A phenylalanine, one of two side by side in a loop, marks the edge of this binding site on an imm11 family protein from Pasteurellaceae. The binder is a minibinder of 63 residues. Every structure and every shift in binding described here comes from computation, not experiment.

Target sequence: MMLYDIDMKTIYGDGYLFTKENKTDLYEIDPEYPNLCKSIGRSDVIRVLNGYFLFSKKLKDILSNDKSFKFNNVNIFYKKKLLSNDYYLVKVTNKIELVDYKNSIITGNPFFDKLVFKLENIEEHALVVSDKDDDYYVYYTENFRELVKSHDIDIDLLEIF

Starting binder sequence: MKFEDVEKKISEAFEDSPDPRIVNIQEANGKLYLLVKYEGEAYNFVLDLKTGELFGKKLVPER

Modelled complex:
């Protein structure tokens, strides 16, 4: 079993988008990161505040029949000028009990603690894993990696294990 | 908290090594959830933004 996360390294180099006034359908590029404007219309994945991603319409359409995802269209602005309305806020809603607590070591010591993942055949494209502390992590599967590769989606995926 | 402060806290967790790489960050409920890669291993960290406490768990497959 292979699980992946989106590698923030590419997105981190471009900075973050911030939501002003807590609107769910409006995102503004931080004026301190003007180079993000160059990514709009070119990038398939944009990182936003609070750990969410925006997917391009191309990527969203590829995933439109996948029940693991919920998408909401958003508007992206820079200095009050609309740059794009072709991006979608992504929420992964497929919760799977993947942690093997019997074999995990959770003592609160960061160098001795281990989170053991069950080996399961996961056919979905993405999943949410919770641990004992009600912590919340999103991962992507090999099926997701194969799908995005087959459609030439430019997304950096880092193998977890 | 600035991203540089988060990088420093992660570095301190690995004996001030500059090598840990923050792969992804997610914020929810006053906490940062981090995926970190160090020496070929993946770790989940949680940073409590109110207390500054940092906890980490090494991610391993069942076997």
């Amino acid at each position: 079993m292979m699980l992946y996360d989106i590698d923030m390294k590419t997105i981190y180099g471009d900075g973050y988008l911030f939501t002003k006034e807590n609107k769910t359908d409006l995102y503004e590029i931080d004026p301190e990161y003007p180079n993000l404007c160059k990514s709009i219309g070119r990038s398939d994945v944009i990182r936003v505040l609070n750990g969410y991603f925006l997917f391009s319409k191309k990527l969203k359409d590829i995933l439109s029949n996948d029940k693991s995802f919920k998408f909401n269209n958003v508007n992206i602005f820079y200095k009050k000028k609309l740059l794009s309305n072709d991006y979608y806020l992504v929420k992964v809603t497929n919760k799977i009990e993947l942690v093997d607590y019997k074999n995990s070591i959770i003592t609160g010591n960061p160098f001795f603690d281990k989170l053991v993942f069950k080996l399961e055949n996961i056919e979905e494209h993405a999943l949410v894993v919770s641990d004992k502390d009600d912590d919340y992590y999103v991962y992507y599967t090999e099926n997701f990696r194969e799908l995005v590769k087959s459609h030439d989606i430019d997304i950096d995926l880092l193998e977890i294990f | 908290m600035k991203f540089e402060d988060v990088e420093k806290k992660i570095s301190e967790a690995f004996e001030d090594s500059p090598d840990p790489r923050i792969v992804n960050i997610q914020e929810a409920n006053g906490k940062l959830y981090l995926l970190v890669k160090y020496e070929g291993e993946a770790y989940n960290f949680v940073l409590d933004l109110k207390t500054g406490e940092l906890f980490g768990k090494k991610l391993v497959p069942e076997r």

Edited residues always belong to the binder, and the residues they touch belong to the target. Each mutant is made from, and compared with, the best design so far.

## Isoleucine at 58

What does K58→I do in the binder's fourth strand? K58 touches the target's K114 and shares backbone hydrogen bonds with D113 and L115. Computed binding goes down sharply, and no reliable pose emerges. Isoleucine could make the same backbone bonds, so the contacts leave the loss unexplained.

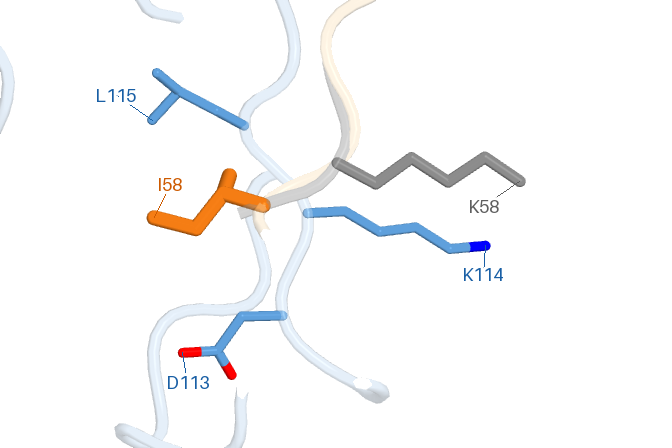
K58→I is laid onto the earlier pose near D113, K114 and L115, with the old side chain gray, the new one orange and target residues blue. The close-ups each come from a single predicted structure, whose polar contacts are dashed; the text goes by what most predictions agree on, which may be fewer bonds.

## Tyrosine at 57

How does K57→Y fare next door? K57 forms salt bridges with the target's D131 and D133 and rests against I106, D113 and L115. Predicted binding is reduced. Tyrosine touches D113, K114 and L115 but has no charge to offer the aspartates, which probably accounts for the drop.

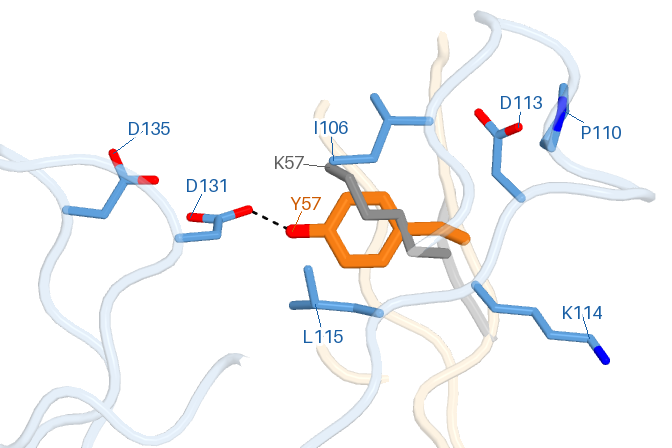
K57→Y is shown with target D113, L115 and D131.

## Leucine at 57

What about K57→L, which replaces the same salt-bridging lysine with an aliphatic side chain? Predicted affinity is lower. Leucine touches the same three residues as tyrosine, again suggesting that packing cannot replace the positive charge.

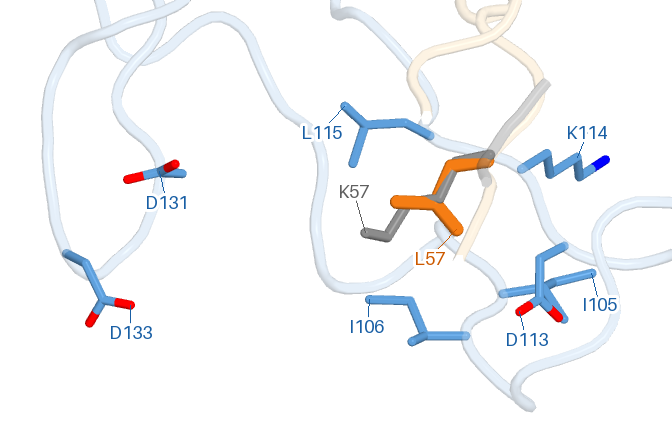
K57→L is shown with target L115, D131 and D133.

## Positions 14 and 37

What follows from F14→L with K37→P? F14, in a loop, touches the target's F111, while K37, in the second strand, touches L158 and hydrogen-bonds to the E159 backbone. The pair is predicted to be severely damaging, leaving the pose uncertain. Proline may disrupt the strand, though either edit could be responsible.

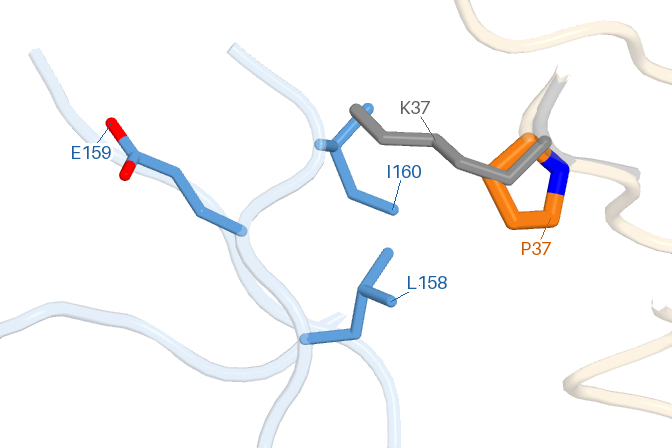
K37→P is laid onto the earlier pose beside target L158, E159 and I160.

## Positions 35 and 44

How do L35→F and N44→L affect the second and third strands? L35 lies against the target's D5 and I160, while N44 touches Y137 and hydrogen-bonds to Y139. The modelled interface improves, and both edits are carried forward.

F35 adds contact with Y137, and L44 stays against that ring while giving up the hydrogen bond. The binder's Q26 also gains contacts with Y137 and V138. More nonpolar surface around Y137 plausibly helps, but this mutant cannot separate the two edits.

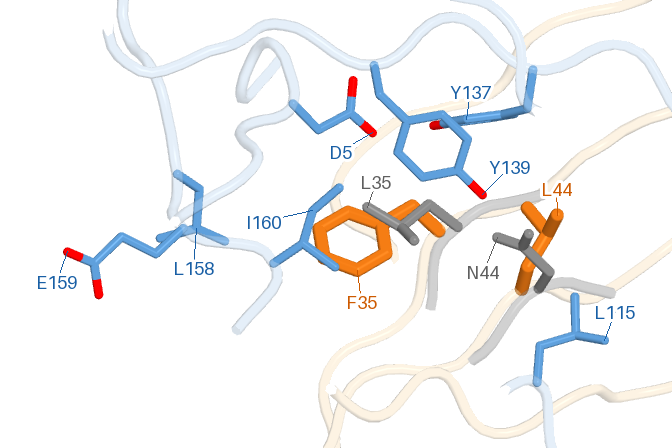
L35→F and N44→L are shown with target Y137, Y139 and I160.

## Positions 33 and 57

What happens when Y33→K accompanies K57→Y? Y33, in the second strand, lies along the target's D135, Y136 and Y137, and K57 now pairs with D131, D133 and D135. Predicted affinity is far lower, with no dependable pose. Removing K57 was already costly alone, and losing the ring at 33 may add to that.

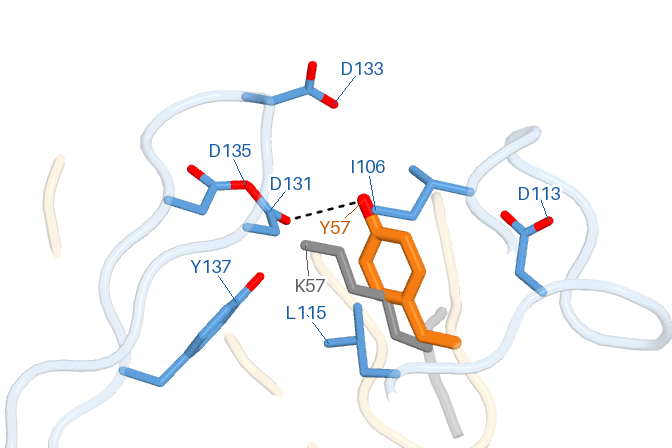
K57→Y is shown with target D131, D133 and D135.

## Positions 24 and 56

What comes of N24→D with G56→A? N24, in the first strand, hydrogen-bonds to the target's D5 and touches F53, while G56, in the fourth, only grazes P110, F111 and D113. The modelled interface deteriorates badly, and the binder cannot be placed with confidence. Repulsion between the new aspartate and D5 is a plausible cause.

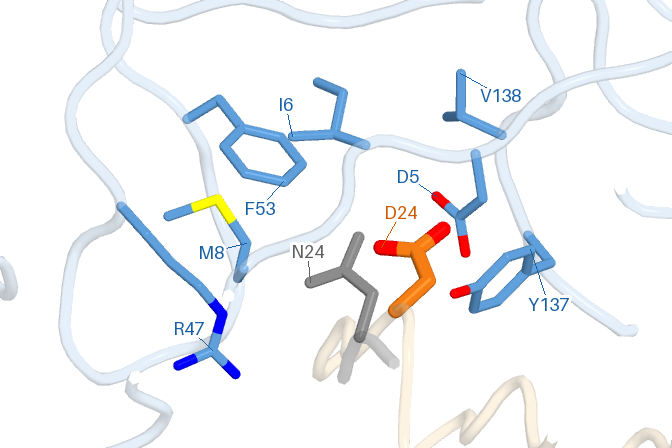
N24→D is laid onto the earlier pose near target D5, R47 and F53.

## Positions 21 and 27

How does the first strand respond to R21→Q and E27→D? R21 makes a salt bridge with the target's D7, and E27 rests against N50. Computed binding goes down steeply, without a trustworthy pose. The missing charge at 21, the shorter reach at 27, or both may matter.

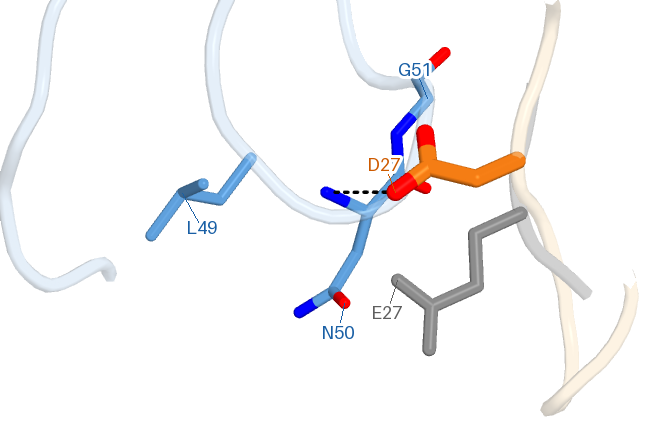
E27→D is shown with target L49, N50 and G51.

## Positions 57 and 62

What is the effect of K57→N with E62→Y? K57 faces the three target aspartates. E62, in the binder's tail, touches K118, shares a backbone hydrogen bond with F117 and sits near the like-charged D100. Predicted binding is greatly reduced, and the pose is unresolved. The loss of K57's charge is again a suspect, leaving the tyrosine's role unknown.

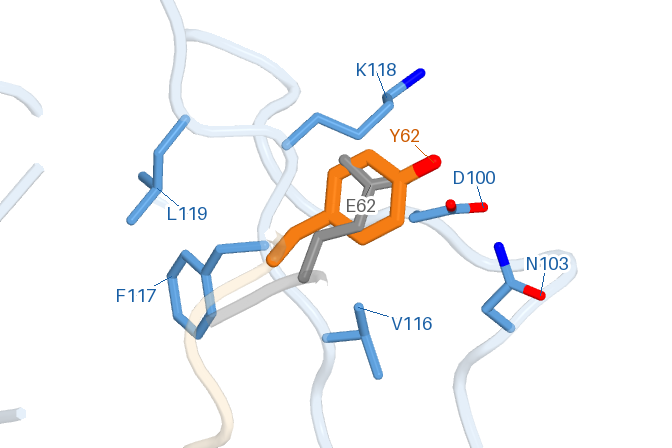
E62→Y is shown with target D100, F117 and K118.

## Positions 55 and 59

Where do F55→A and L59→Y lead? Both lie in the fourth strand, F55 against the target's P110 and L59 among L115, F117 and F161. Predicted affinity is much lower, and no convincing pose is found. Alanine removes a ring, while tyrosine may crowd a hydrophobic pocket; their effects cannot be told apart.

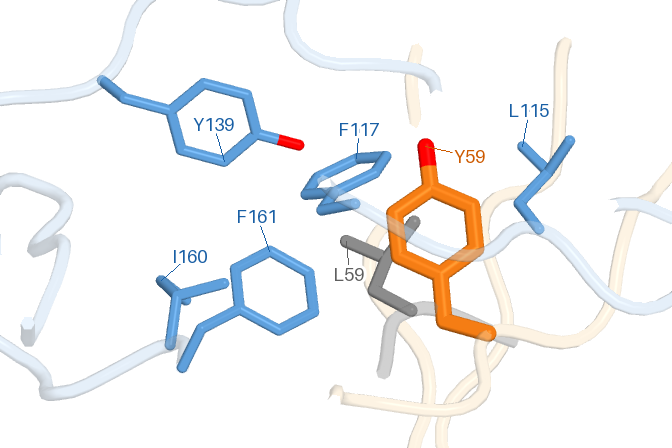
L59→Y is shown with target L115, F117 and F161.

## Positions 56 and 62

What does G56→A do alongside E62→Q? G56 has only glancing contact with the target's P110, F111 and D113, and E62 still sits close to D100. The combination is predicted to be advantageous, and both edits are kept.

A56 makes backbone hydrogen bonds with P110 and D113 and nestles against F111 and F112, and the binder's Y43 now reaches F112 too. Q62 hydrogen-bonds to D100. Alanine probably steadies the strand while glutamine relieves repulsion, though neither is tested alone. This also points to N24→D as the trouble in the earlier mutant containing G56→A.

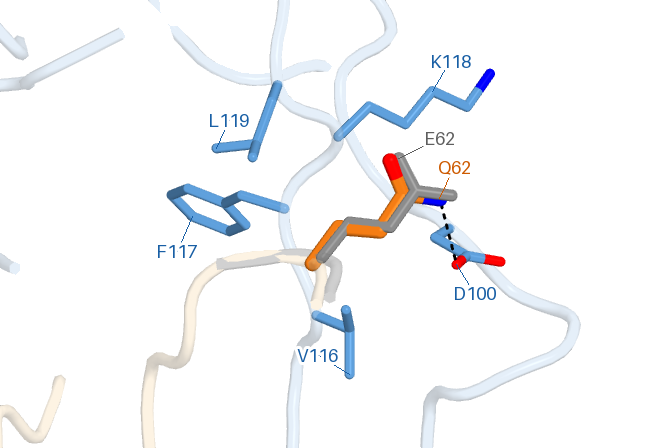
E62→Q is shown with target D100, V116 and K118.

## Lysine at 16

Does D16→K matter, given that this loop residue makes no lasting contact with the target? Computed binding goes down a long way. K16 makes no lasting contact either, but the binder's F14, Y43 and F45 all lose touch with the target's F112. The effect seems indirect, perhaps through a change in the loop's shape.

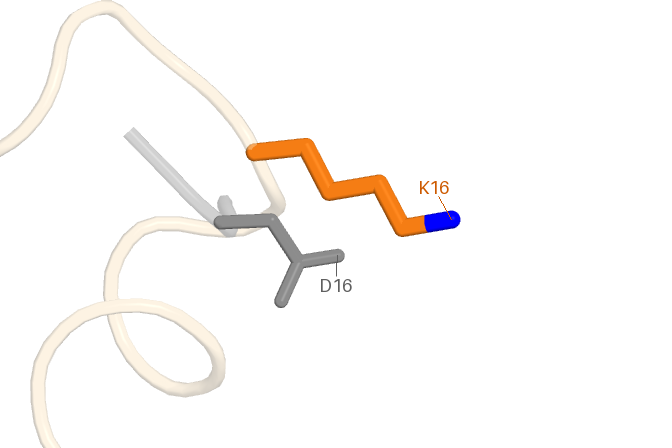
D16→K is shown with no target residue close enough to draw.

## Leucine at 35

What happens with F35→L, which restores the starting residue? F35 touches the target's D5, Y137, L158 and I160. Predicted binding is improved, and the edit stays. L35 keeps Y137 and I160, while the binder's V23 gains contact with D5. The smaller side chain apparently fits better, which suggests that N44→L supplied the earlier gain.

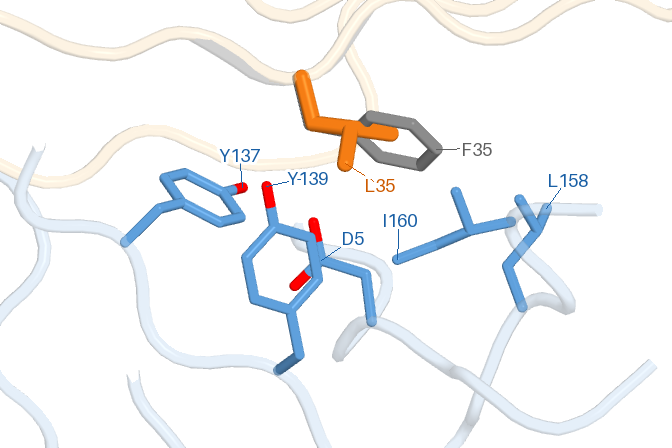
F35→L is shown with target D5, Y137 and I160.

## Positions 24 and 26

How do N24→W and Q26→V fare in the first strand? N24 now hydrogen-bonds to the target's D5, R47 and I6 backbone, while Q26 touches Y137 and bonds to the V138 backbone. The modelled interface deteriorates severely, with no credible pose. Neither replacement is likely to reproduce those amide hydrogen bonds, and tryptophan may be too bulky.

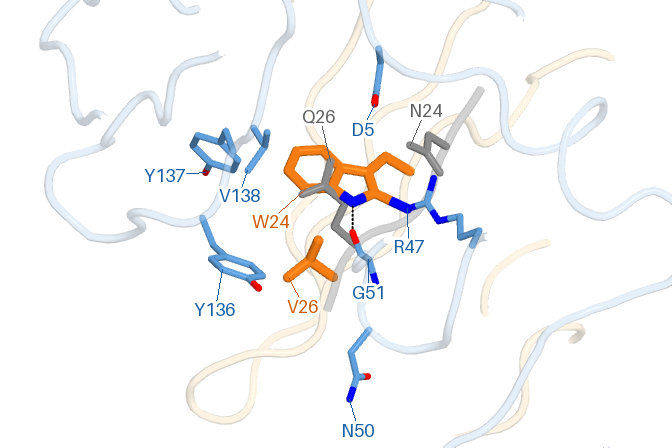
N24→W and Q26→V are shown with target D5, R47 and V138.

## Positions 26 and 61

What about Q26→Y with P61→T? Q26 bonds to the target's V138 backbone, and P61, at the end of the fourth strand, touches L119 and F161. Predicted affinity is lower. T61 keeps both neighbors, while Y26 touches G51, Y137 and V138 but lacks the hydrogen bond. That loss may be the cause, although proline's rigidity could also count.

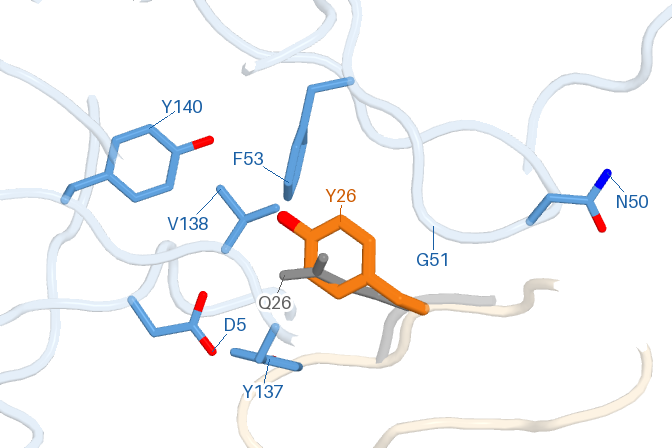
Q26→Y is shown with target G51, Y137 and V138.

## Positions 33 and 43

What do the aromatic swaps Y33→W and Y43→F do? Y33 lies along the target's D135 to Y137 and hydrogen-bonds to the Y136 backbone, while Y43, in the third strand, touches F112. Together they are predicted to be highly damaging. W33 loses Y136, and the binder's F14, F43 and F45 all come away from F112. Either tyrosine's hydroxyl may help position the interface.

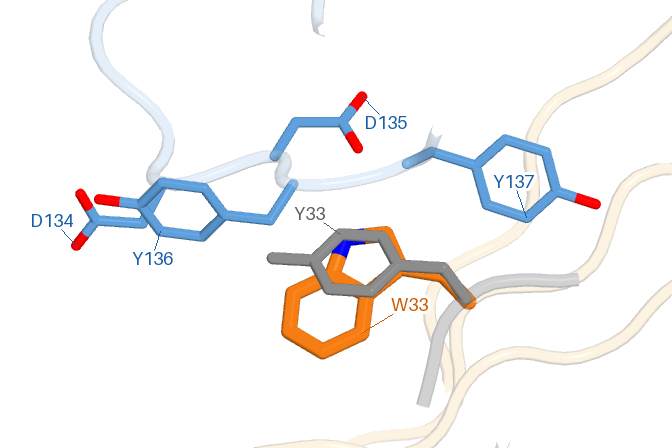
Y33→W is shown with target D135, Y136 and Y137.

## Positions 14 and 44

What results from F14→L with L44→Y? F14 now rests on the target's F112, and L44 on Y137. Predicted binding is reduced substantially. Y44 still touches Y137, but L14 has no stable contact, and the binder's Y43 also leaves F112. Weaker aromatic packing is a likely contributor, though the bulkier Y44 may share the blame.

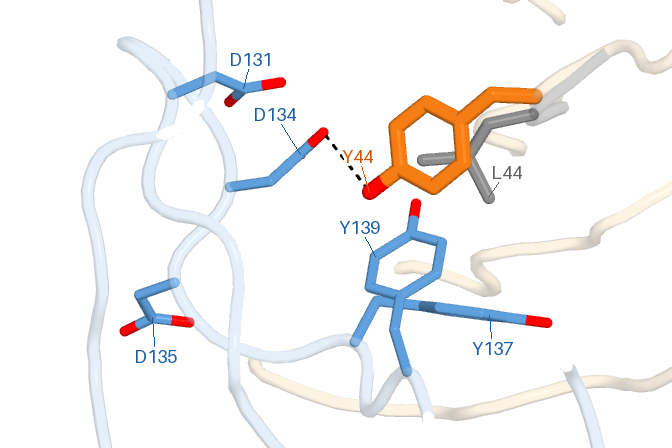
L44→Y is shown with target D135, Y137 and Y139.

## Positions 24 and 42

How does N24→I combine with A42→P? N24 bonds to the target's D5, I6 and R47, while A42, in the third strand, touches I160. Computed binding goes down heavily. P42 keeps its contact, and I24 touches D5, D7 and L158 without hydrogen bonding. The binder's V23 also loses its backbone bond to M8. The missing amide or proline's backbone strain could explain the decline.

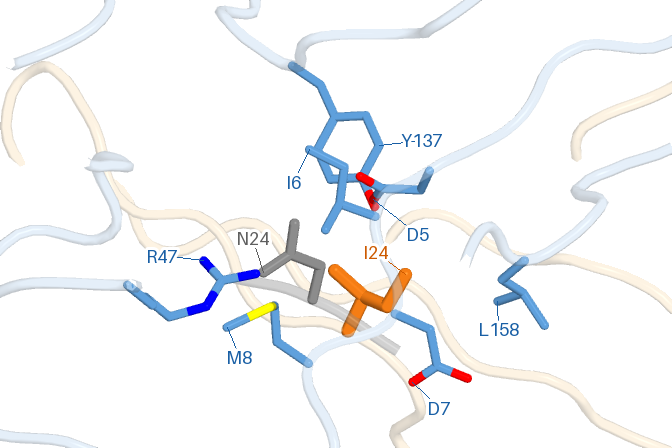
N24→I is shown with target D5, D7 and R47.

## Positions 44 and 56

What is the effect of L44→I with A56→M? L44 touches the target's Y137, while A56 lies against F111 and F112 and bonds to the P110 and D113 backbones. The modelled interface deteriorates. I44 keeps Y137, but M56 loses F112 and the D113 bond, and the binder's F14 and Y43 also lose F112. Methionine may be too large here, though its effect is not isolated.

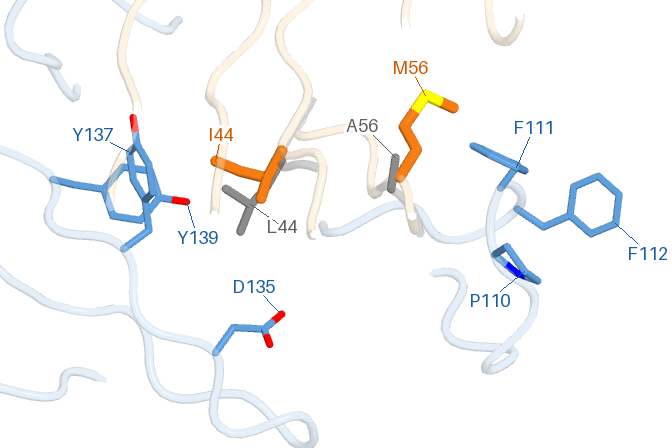
A56→M and L44→I are shown with target F111, F112 and Y137.

## What the target asks of a binder

The best design overall carries N44→L, G56→A and E62→Q. Its predicted binding is much stronger than that of the starting binder, and its interface is modelled with confidence.

Final binder sequence: MKFEDVEKKISEAFEDSPDPRIVNIQEANGKLYLLVKYEGEAYLFVLDLKTGELFAKKLVPQR

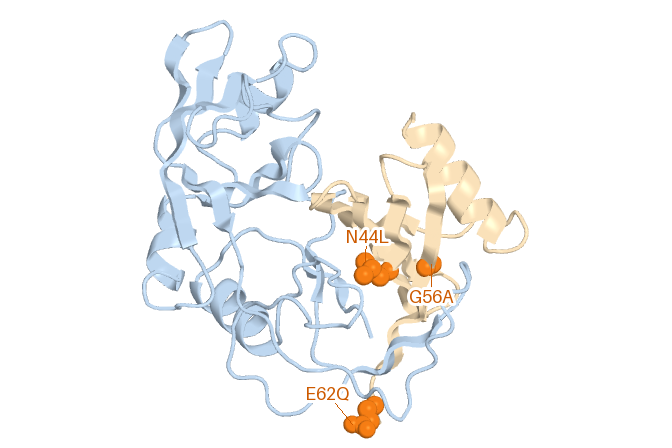
The final complex shows the target in pale blue, the binder in pale orange and side chains that differ from the start as orange spheres.

The predictions favor backbone pairing along the binder's first and fourth strands, with a lysine at 57 facing the target's D131, D133 and D135. They also favor keeping K58 and D16, for less obvious reasons. Near the target's Y137, leucine is preferred at binder position 35 and probably at 44.

Other preferences rest on paired edits and are less certain. On the binder, they include a small alanine at 56 and the rings of F14 and Y43 around the target's F111 and F112. Neutral amides appear to suit 24, 26 and 62, which face the target's D5, V138 and D100 respectively. The binder's Y33 and L59 also seem worth keeping, against the target's Y136 and its pocket of L115, F117 and F161.

The predictions argue against removing the charge at 57 and, more tentatively, against acids facing target aspartates, prolines in the middle strands and bulkier side chains at 24, 56 or 59.